The target is an ester cyclase protein from Ralstonia.

Target sequence: MTFRTDRYRTFPAFPGFSFQIERMVAEGDQVAAYLVFDGEHKSGVIDGIAPAGKRLRFSLLMLLTISDGKIIEKRAHFDRMDIHRQLSGEP

Starting binder sequence: GISIVRLRARLESIDEDVEVEFEFDENDNLLSISIESDKGDEYTSAVDYEIYYDEDEGTYYVEIDLVLWKRVGGKRIFYLLIVNVPYDKNQ

Predicted starting complex, target first:
């Protein structure tokens, strides 16, 4: 089994999560999306935090590059400290 | 054998339902994507995916990022679907 990078493992820890798209724009072969993630931390360690069933809701910006039916590049920007506070229960 | 993942999504801005079927081979390579619209619209797609094993649940999952678009009046209108669902090998 090959694991993806730690950034991509955040989503597998939240089976049944949702993304709500707030806004999308496109230019050429690039698509930018402003998304809201909503899920429950049911498995996996995220940022050193064991699953305790905490609800996680956060916004992110994602830039996708498309070529020949494939997304060949993804860039995501989000507030990692906000995620940490939500999952740990710390202020 | 062939593994199949089916998704149903509602494109809220245009009140349209789409069903997306993904076929994977025994090596987890994507063989095909089929998109059916309840309004008969034809969509083009771009996809990125990862299949992984969740040791805590004893289950495979597939994470799929899917961009869909169609042309309206010479412009491309884009939709983004991001899902993480159980993956049953050899369905």
């Amino acid at each position: 089994m090959t694991f993806r990078t730690d950034r991509y493992r955040t989503f597998p820890a939240f089976p049944g999560f949702s993304f709500q798209i707030e806004r999308m724009v496109a230019e050429g072969d690039q698509v930018a999306a402003y998304l809201v993630f909503d899920g429950e931390h049911k498995s996996g360690v995220i940022d050193g935090i064991a699953p305790a069933g905490k609800r996680l809701r956060f916004s992110l910006l994602m830039l996708l590059t498309i070529s020949d039916g494939k997304i060949i590049e993804k860039r995501a920007h989000f507030d990692r400290m906000d995620i940490h506070r939500q999952l740990s229960g710390e202020p | 054998g062939i593994s199949i993942v089916r998704l149903r999504a509602r494109l809220e801005s245009i009140d349209e339902d789409v069903e997306v079927e993904f076929e994977f081979d025994e090596n987890d390579n994507l063989l095909s994507i089929s998109i059916e619209s309840d309004k008969g619209d034809e969509y083009t797609s771009a996809v990125d995916y990862e299949i992984y094993y969740d040791e805590d649940e004893g289950t495979y999952y597939v994470e799929i990022d899917l961009v869909l678009w169609k042309r309206v009046g010479g412009k491309r209108i884009f939709y983004l679907l991001i899902v993480n669902v159980p993956y049953d090998k050899n369905q």

Every structure and binding outcome described here came from computational prediction, and none was measured.

The first trial combined Asp65His/Val83Ile. On binder strand 5, Asp65 formed a salt bridge with the target's Lys74, while Val83, on strand 6, had no steady contact with the target. The modelled interaction got weaker. His65 lay against Lys74 and hydrogen-bonded to it, and Ile83 made no lasting contact. Trading a charge pair for a hydrogen bond may have been the cost, though the two substitutions were not separated.

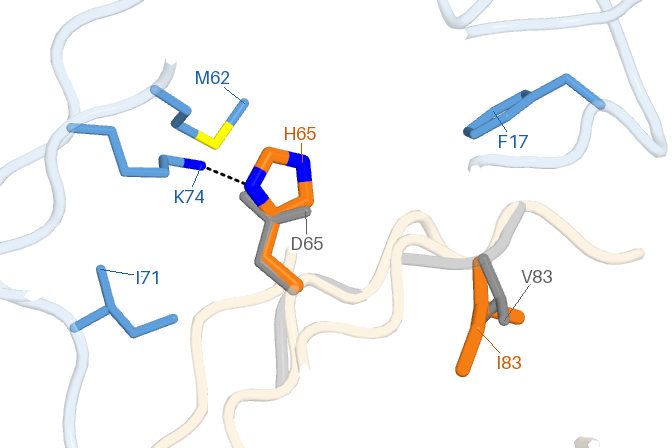
Asp65His/Val83Ile with target Phe17, Met62, Ile71 and Lys74; in close-ups, old side chains are gray, new ones orange and target residues blue. Each close-up shows one of several predicted models, with close polar atoms joined by dashes; a bond that most other predictions lack is treated as absent in the text.

Glu50Asp shortened an acidic side chain on binder strand 4 that had no regular partner on the target. The modelled interaction stayed about as strong. The binder shifted its position, but Asp50 found no partner either, so there was probably little to gain or lose.

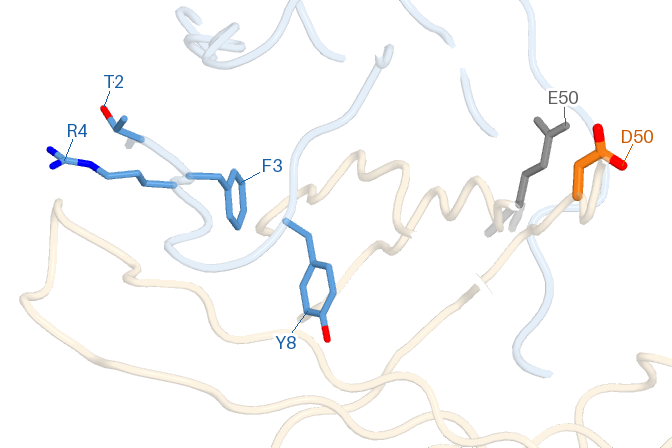
Glu50Asp with target Thr2, Phe3, Arg4 and Tyr8.

Next came Tyr79Leu, at a strand 6 position that only grazed the target's Met24. Predicted binding held level. Leu79 brushed target Ile21 and Met24, and as the binder moved, its Phe78 picked up Met24 while its Arg76 lost a hydrogen bond to the backbone of target Gly28. The gain and loss may have offset each other.

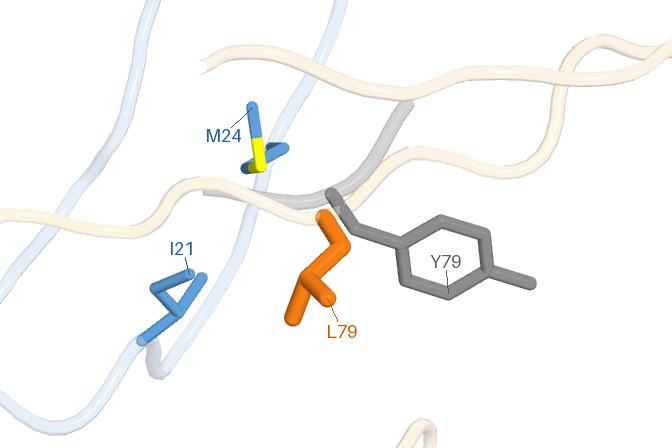
Tyr79Leu with target Ile21 and Met24.

Val67Ser altered a strand 5 residue that rested against the target's Ile66 and Ile71. The modelled interaction became far weaker, and the binder could no longer be placed with confidence. Serine is small and polar, so it likely made a poor cover for two hydrocarbon side chains. The starting sequence remained the best design so far.

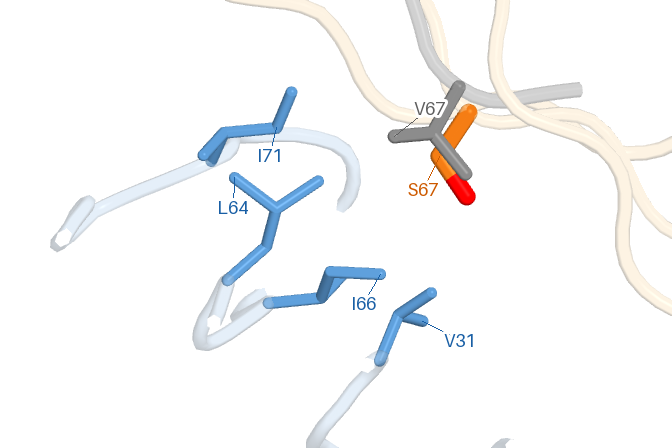
Val67Ser with target Val31, Leu64, Ile66 and Ile71.

Tyr53Glu put a negative charge on strand 4, where the tyrosine had made no consistent contact with the target. This left the modelled interaction essentially unchanged. Glu53 was equally uninvolved, which may explain why so different a side chain was tolerated.

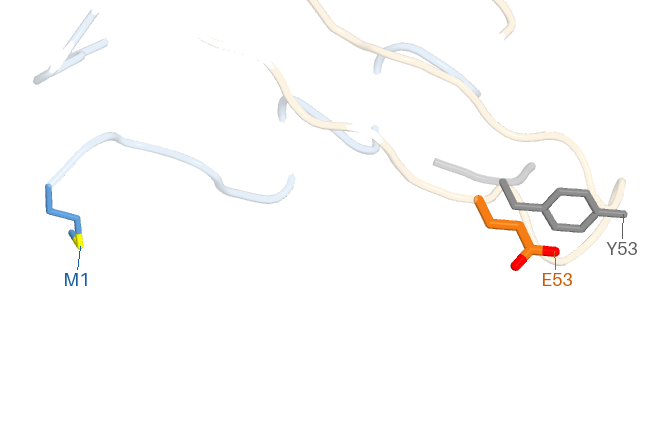
Tyr53Glu with target Met1.

One position along, Asp54Leu replaced an aspartate that lightly touched the target's Pro12. Computed binding was much the same. Leucine also just skimmed the proline, apparently too peripheral for its hydrophobic surface to help. Elsewhere, binder Glu63 gained contact with target Tyr8, and binder Phe78 with target Met24.

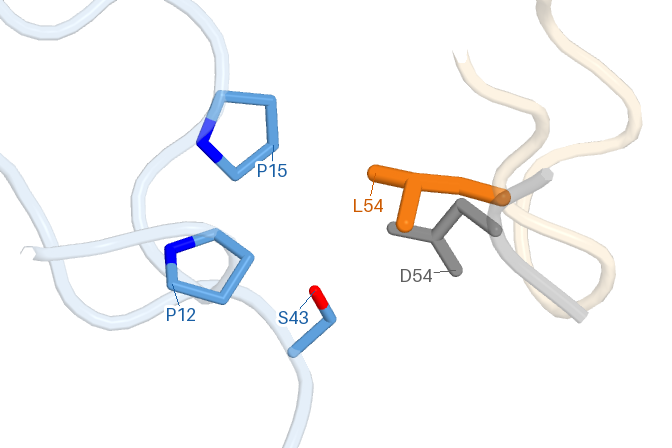
Asp54Leu with target Pro12, Pro15 and Ser43.

Asp54Thr exchanged the same aspartate, with its faint contact to target Pro12, for a small neutral residue. The modelled interaction neither strengthened nor weakened appreciably. Thr54 had no steady contact, which again suggested a marginal position. A salt bridge appeared between binder Glu50 and target Arg9, without evident benefit.

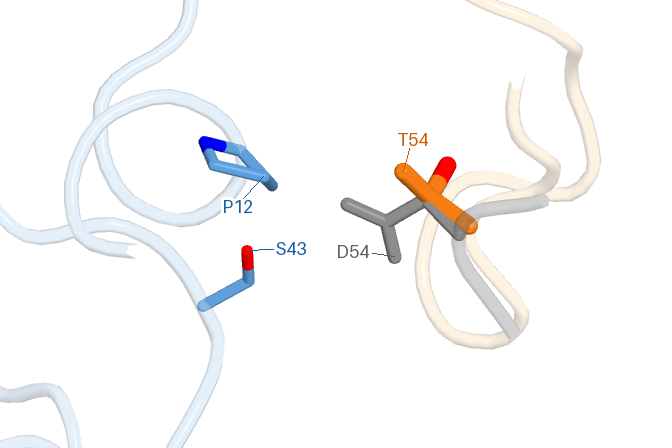
Asp54Thr with target Pro12 and Ser43.

Glu50Asp/Tyr53Met changed two strand 4 residues that had no stable target contacts in the best design so far. Once more, the modelled interaction held steady. Asp50 now formed a salt bridge with target Arg9, Met53 stayed clear of the target, and binder Phe78 reached target Met24. Exposed salt bridges often add little because water competes for both charges, and that may have applied here.

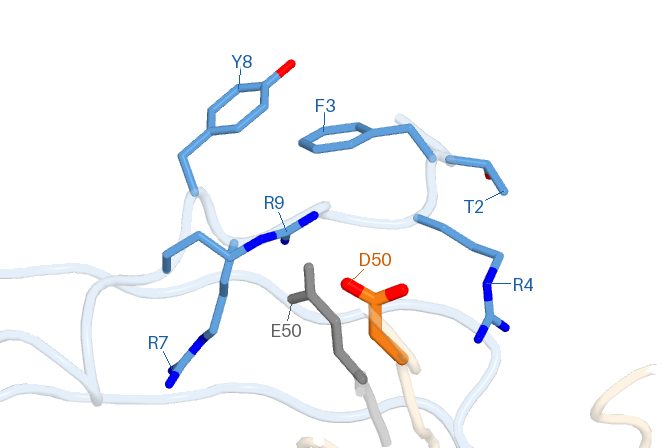
Glu50Asp with target Arg4, Tyr8 and Arg9.

In Tyr53Ile/Val67Tyr, one substitution removed the uninvolved tyrosine and the other enlarged the valine lying on target Ile66 and Ile71. The modelled interaction weakened, and no reliable binding arrangement emerged. Since position 53 had accepted other residues, crowding by Tyr67 was the likelier cause, although it was not tested alone.

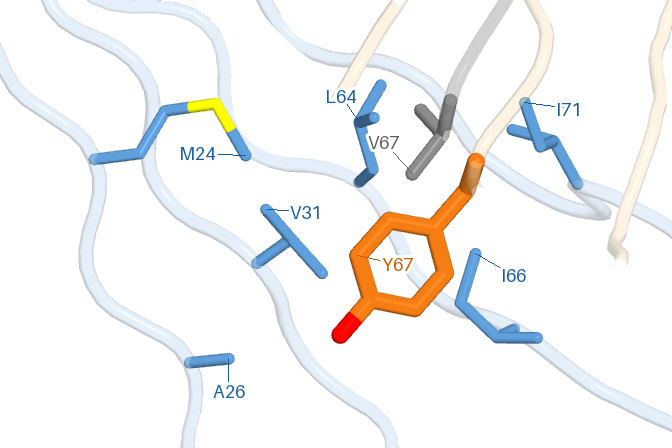
Val67Tyr with target Val31, Leu64, Ile66 and Ile71.

Tyr52Gly removed a strand 4 ring that sat against the target's Pro12. Predicted binding hardly moved. Glycine lost that contact, while the binder's Tyr61, Phe78 and Asn84 gained contacts with target Tyr8, Met24 and Phe11, respectively. Either the proline contact was worth little or the new ones compensated.

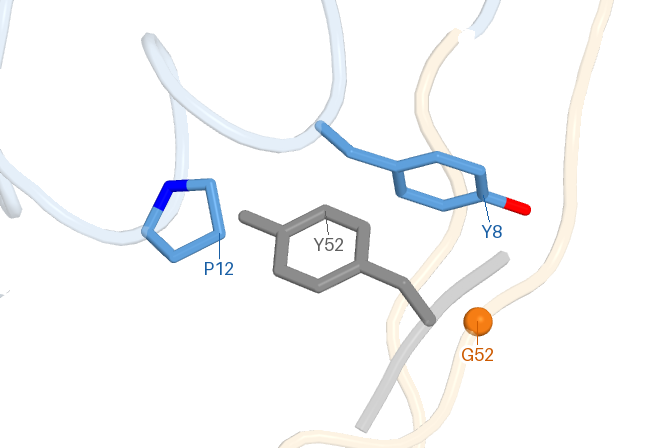
Tyr52Gly with target Tyr8 and Pro12.

Tyr53Leu revisited the strand 4 tyrosine that lacked a target partner. The modelled interaction was about as strong as before. Leu53 made no steady contact, adding to the evidence that this position lay outside the interface.

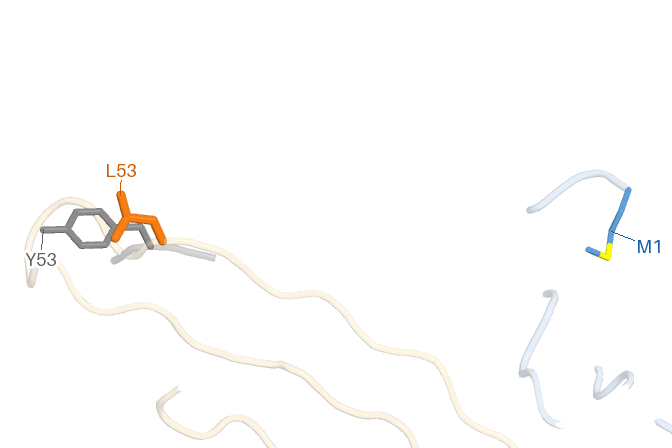
Tyr53Leu with target Met1.

Asp65Ile put a branched hydrophobic residue in place of the aspartate that paired with target Lys74. The modelled interaction got stronger, and this became the best design so far. Ile65 nestled against both Ile71 and Lys74 of the target, and binder Asn84 gained contact with target Phe11. Lysine has a long hydrocarbon stem beneath its charge, and covering nonpolar surface here was apparently worth more than the salt bridge.

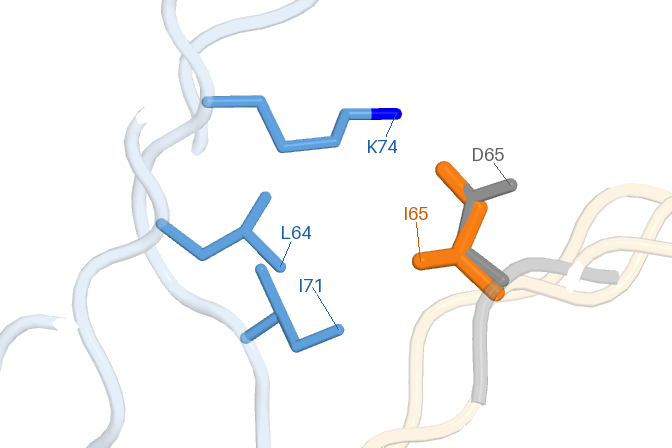
Asp65Ile with target Leu64, Ile71 and Lys74.

With Ile65 carried forward, the next trial was Ala46Ser/Val83Glu. Ala46, on strand 4, sat against target Ile66, Gly69 and Lys70, and Val83 now grazed target Phe17. The modelled interaction was much weaker. Ser46 kept alanine's contacts and Glu83 had no steady ones, but binder Val47 lost its backbone hydrogen bond to target Gly69, and binder Trp69 came off target Ile66. Salt bridges appeared from binder Glu50 and Arg76 to target Arg9 and Asp29, respectively. The losses clustered around position 46, hinting that its new hydroxyl disturbed the pairing of binder and target strands, though Glu83 could have contributed.

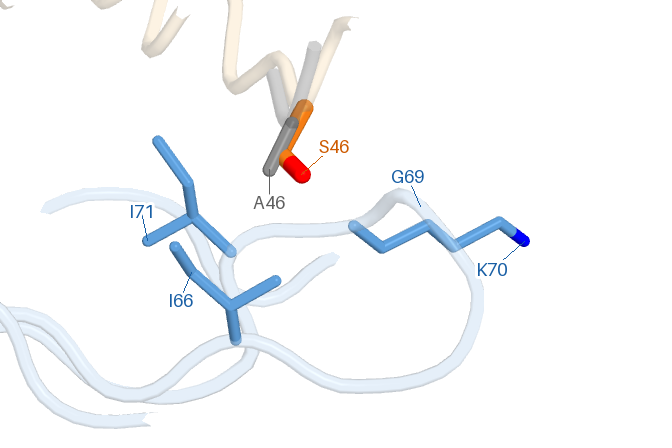
Ala46Ser with target Ile66, Gly69, Lys70 and Ile71.

Ala46Val placed a larger nonpolar residue at that same spot against target Ile66, Gly69 and Lys70. Predicted binding fell sharply, and the binder's placement became uncertain. Together with the serine trial, this suggested room for little more than a methyl group where the two backbones met.

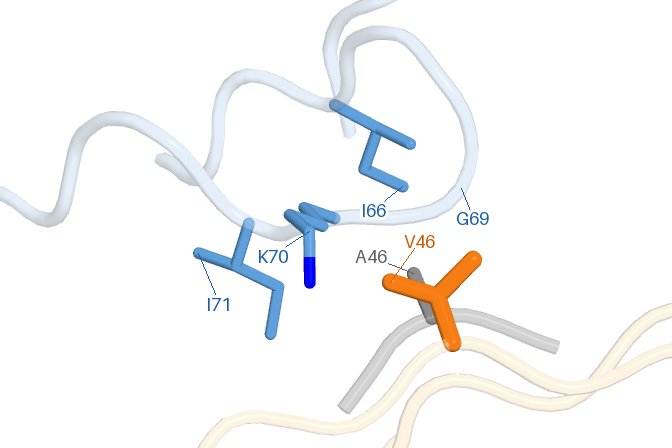
Ala46Val with target Ile66, Gly69, Lys70 and Ile71.

Tyr79Phe/Val83Ser changed two strand 6 residues that lightly touched target Met24 and Phe17, respectively. The modelled interaction strengthened, and both substitutions were kept. Phe79 and Ser83 retained the same faint contacts. Binder Glu50 formed a salt bridge with target Arg9, but that had appeared before without an improvement. The contacts did not explain the gain, and neither substitution could be credited alone.

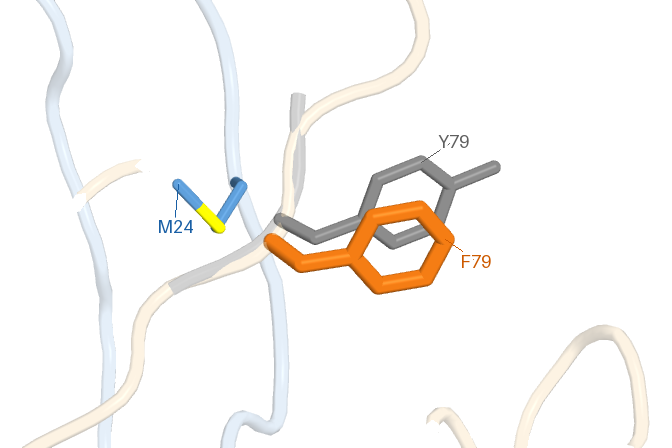
Tyr79Phe with target Met24.

On this new background, Leu80Met changed a strand 6 residue seated against target Ile21, Met24 and Leu35. The result was a stronger modelled interaction and a new best design so far. Met80 kept those contacts and also reached target Ala33. Its longer, unbranched and more flexible side chain probably fitted further into this hydrophobic patch.

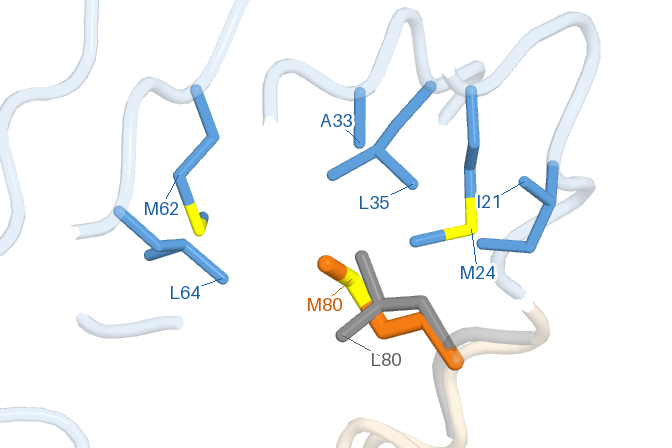
Leu80Met with target Ile21, Met24, Ala33 and Leu35.

Ile65His replaced the isoleucine covering target Ile71 and Lys74. The modelled interaction weakened, so isoleucine stayed. His65 touched and hydrogen-bonded to Lys74 but gave up Ile71, and the binder shifted, with its Met80 losing target Ala33. As in the first trial, histidine seemed to offer neither aspartate's charge pairing nor isoleucine's nonpolar fit.

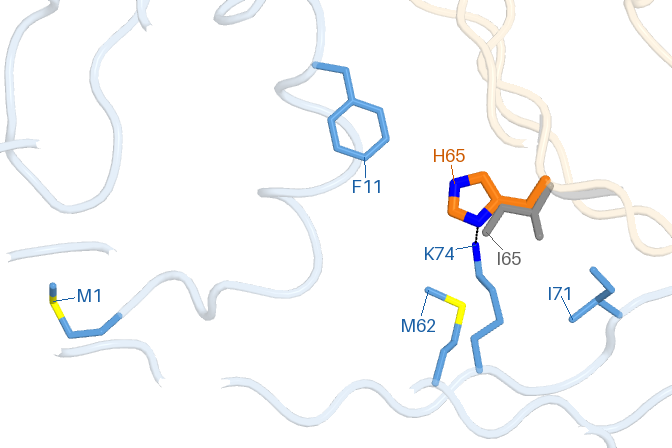
Ile65His with target Phe11, Ile71 and Lys74.

Ile82Glu introduced a charge at a strand 6 position lying against the target's Phe11 and Phe19. The modelled interaction became far weaker. Glu82 still touched both rings, but the binder's Glu63, Val67 and Met80 lost their contacts with target Phe11, Ile66 and Ala33, respectively. Drawing a carboxylate out of water into an aromatic patch is costly, and it likely unsettled the wider interface.

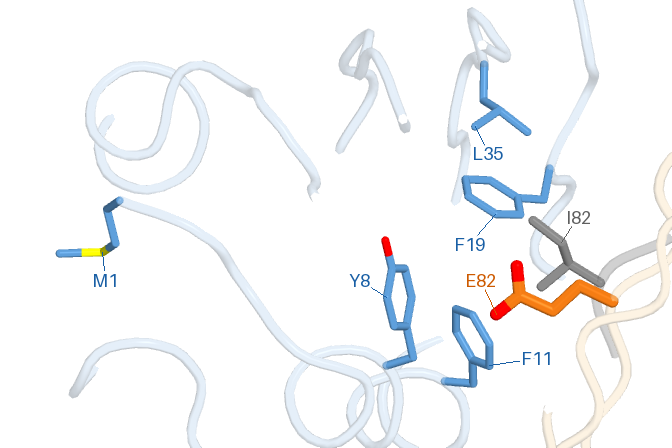
Ile82Glu with target Phe11, Phe19 and Leu35.

Arg76Tyr replaced a strand 6 arginine that hydrogen-bonded to the backbone of target Gly28. Computed binding got weaker, and the substitution was dropped. Tyr76 made no steady contact, probably because its rigid ring could not reach the target's loop as the long, flexible arginine had.

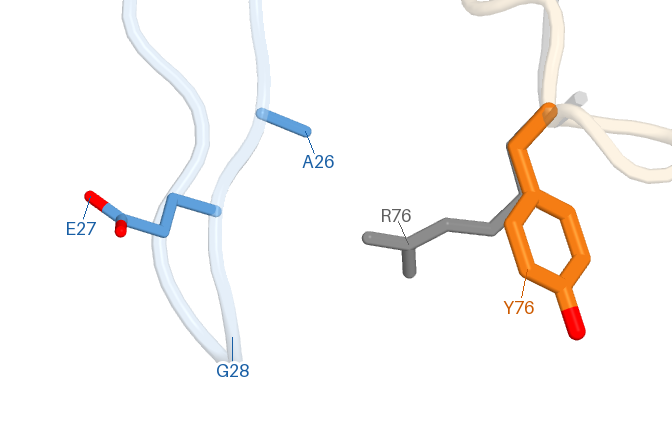
Arg76Tyr with target Ala26, Glu27 and Gly28.

The best design overall carried Asp65Ile/Tyr79Phe/Leu80Met/Val83Ser. Its modelled interaction was far stronger than that of the starting design, and its interface was predicted with confidence.

Final binder sequence: GISIVRLRARLESIDEDVEVEFEFDENDNLLSISIESDKGDEYTSAVDYEIYYDEDEGTYYVEIILVLWKRVGGKRIFFMLISNVPYDKNQ

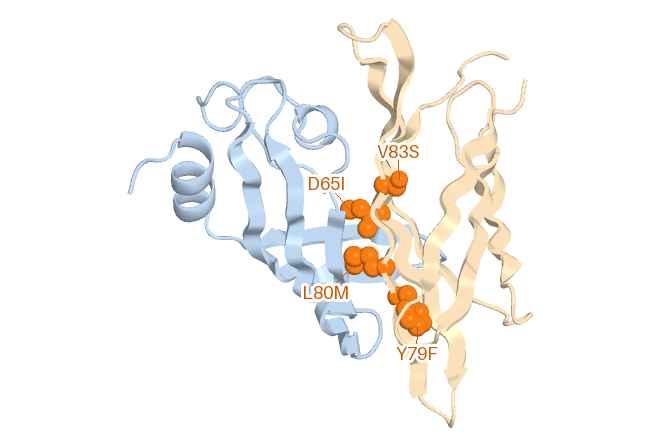
The final complex, with the target pale blue, the binder pale orange and side chains that differ from the start as orange spheres.

For this target, the predictions favored a paired strand backed by well-fitted hydrophobic side chains. Binder Val47 made backbone hydrogen bonds to target Gly69 and Ile71, and beside it position 46 did best as a small alanine. Around target Ile66 and Ile71, compact branched residues were preferred, with isoleucine at 65 and valine at 67, accompanied by Trp69. On binder strand 6, the favored residues were a flexible methionine at 80 for target Ile21, Met24, Ala33 and Leu35, and a nonpolar isoleucine at 82 for target Phe11 and Phe19. Binder Phe78 covered target Met24, Ala26 and Val31, though it was never varied.

Among polar contacts, the predictions favored keeping binder Arg76 for the backbone of target Gly28. Binder Asp48 paired with target Lys74 but went untested, and the salt bridge to target Arg9 brought no clear benefit. Binder positions 50 and 52 to 54 tolerated change, while Phe79 and Ser83 were supported only as a pair. The things to avoid, by these predictions, were anything larger than alanine at 46, histidine at 65, serine or probably a bulky ring at 67, and a negative charge at 82.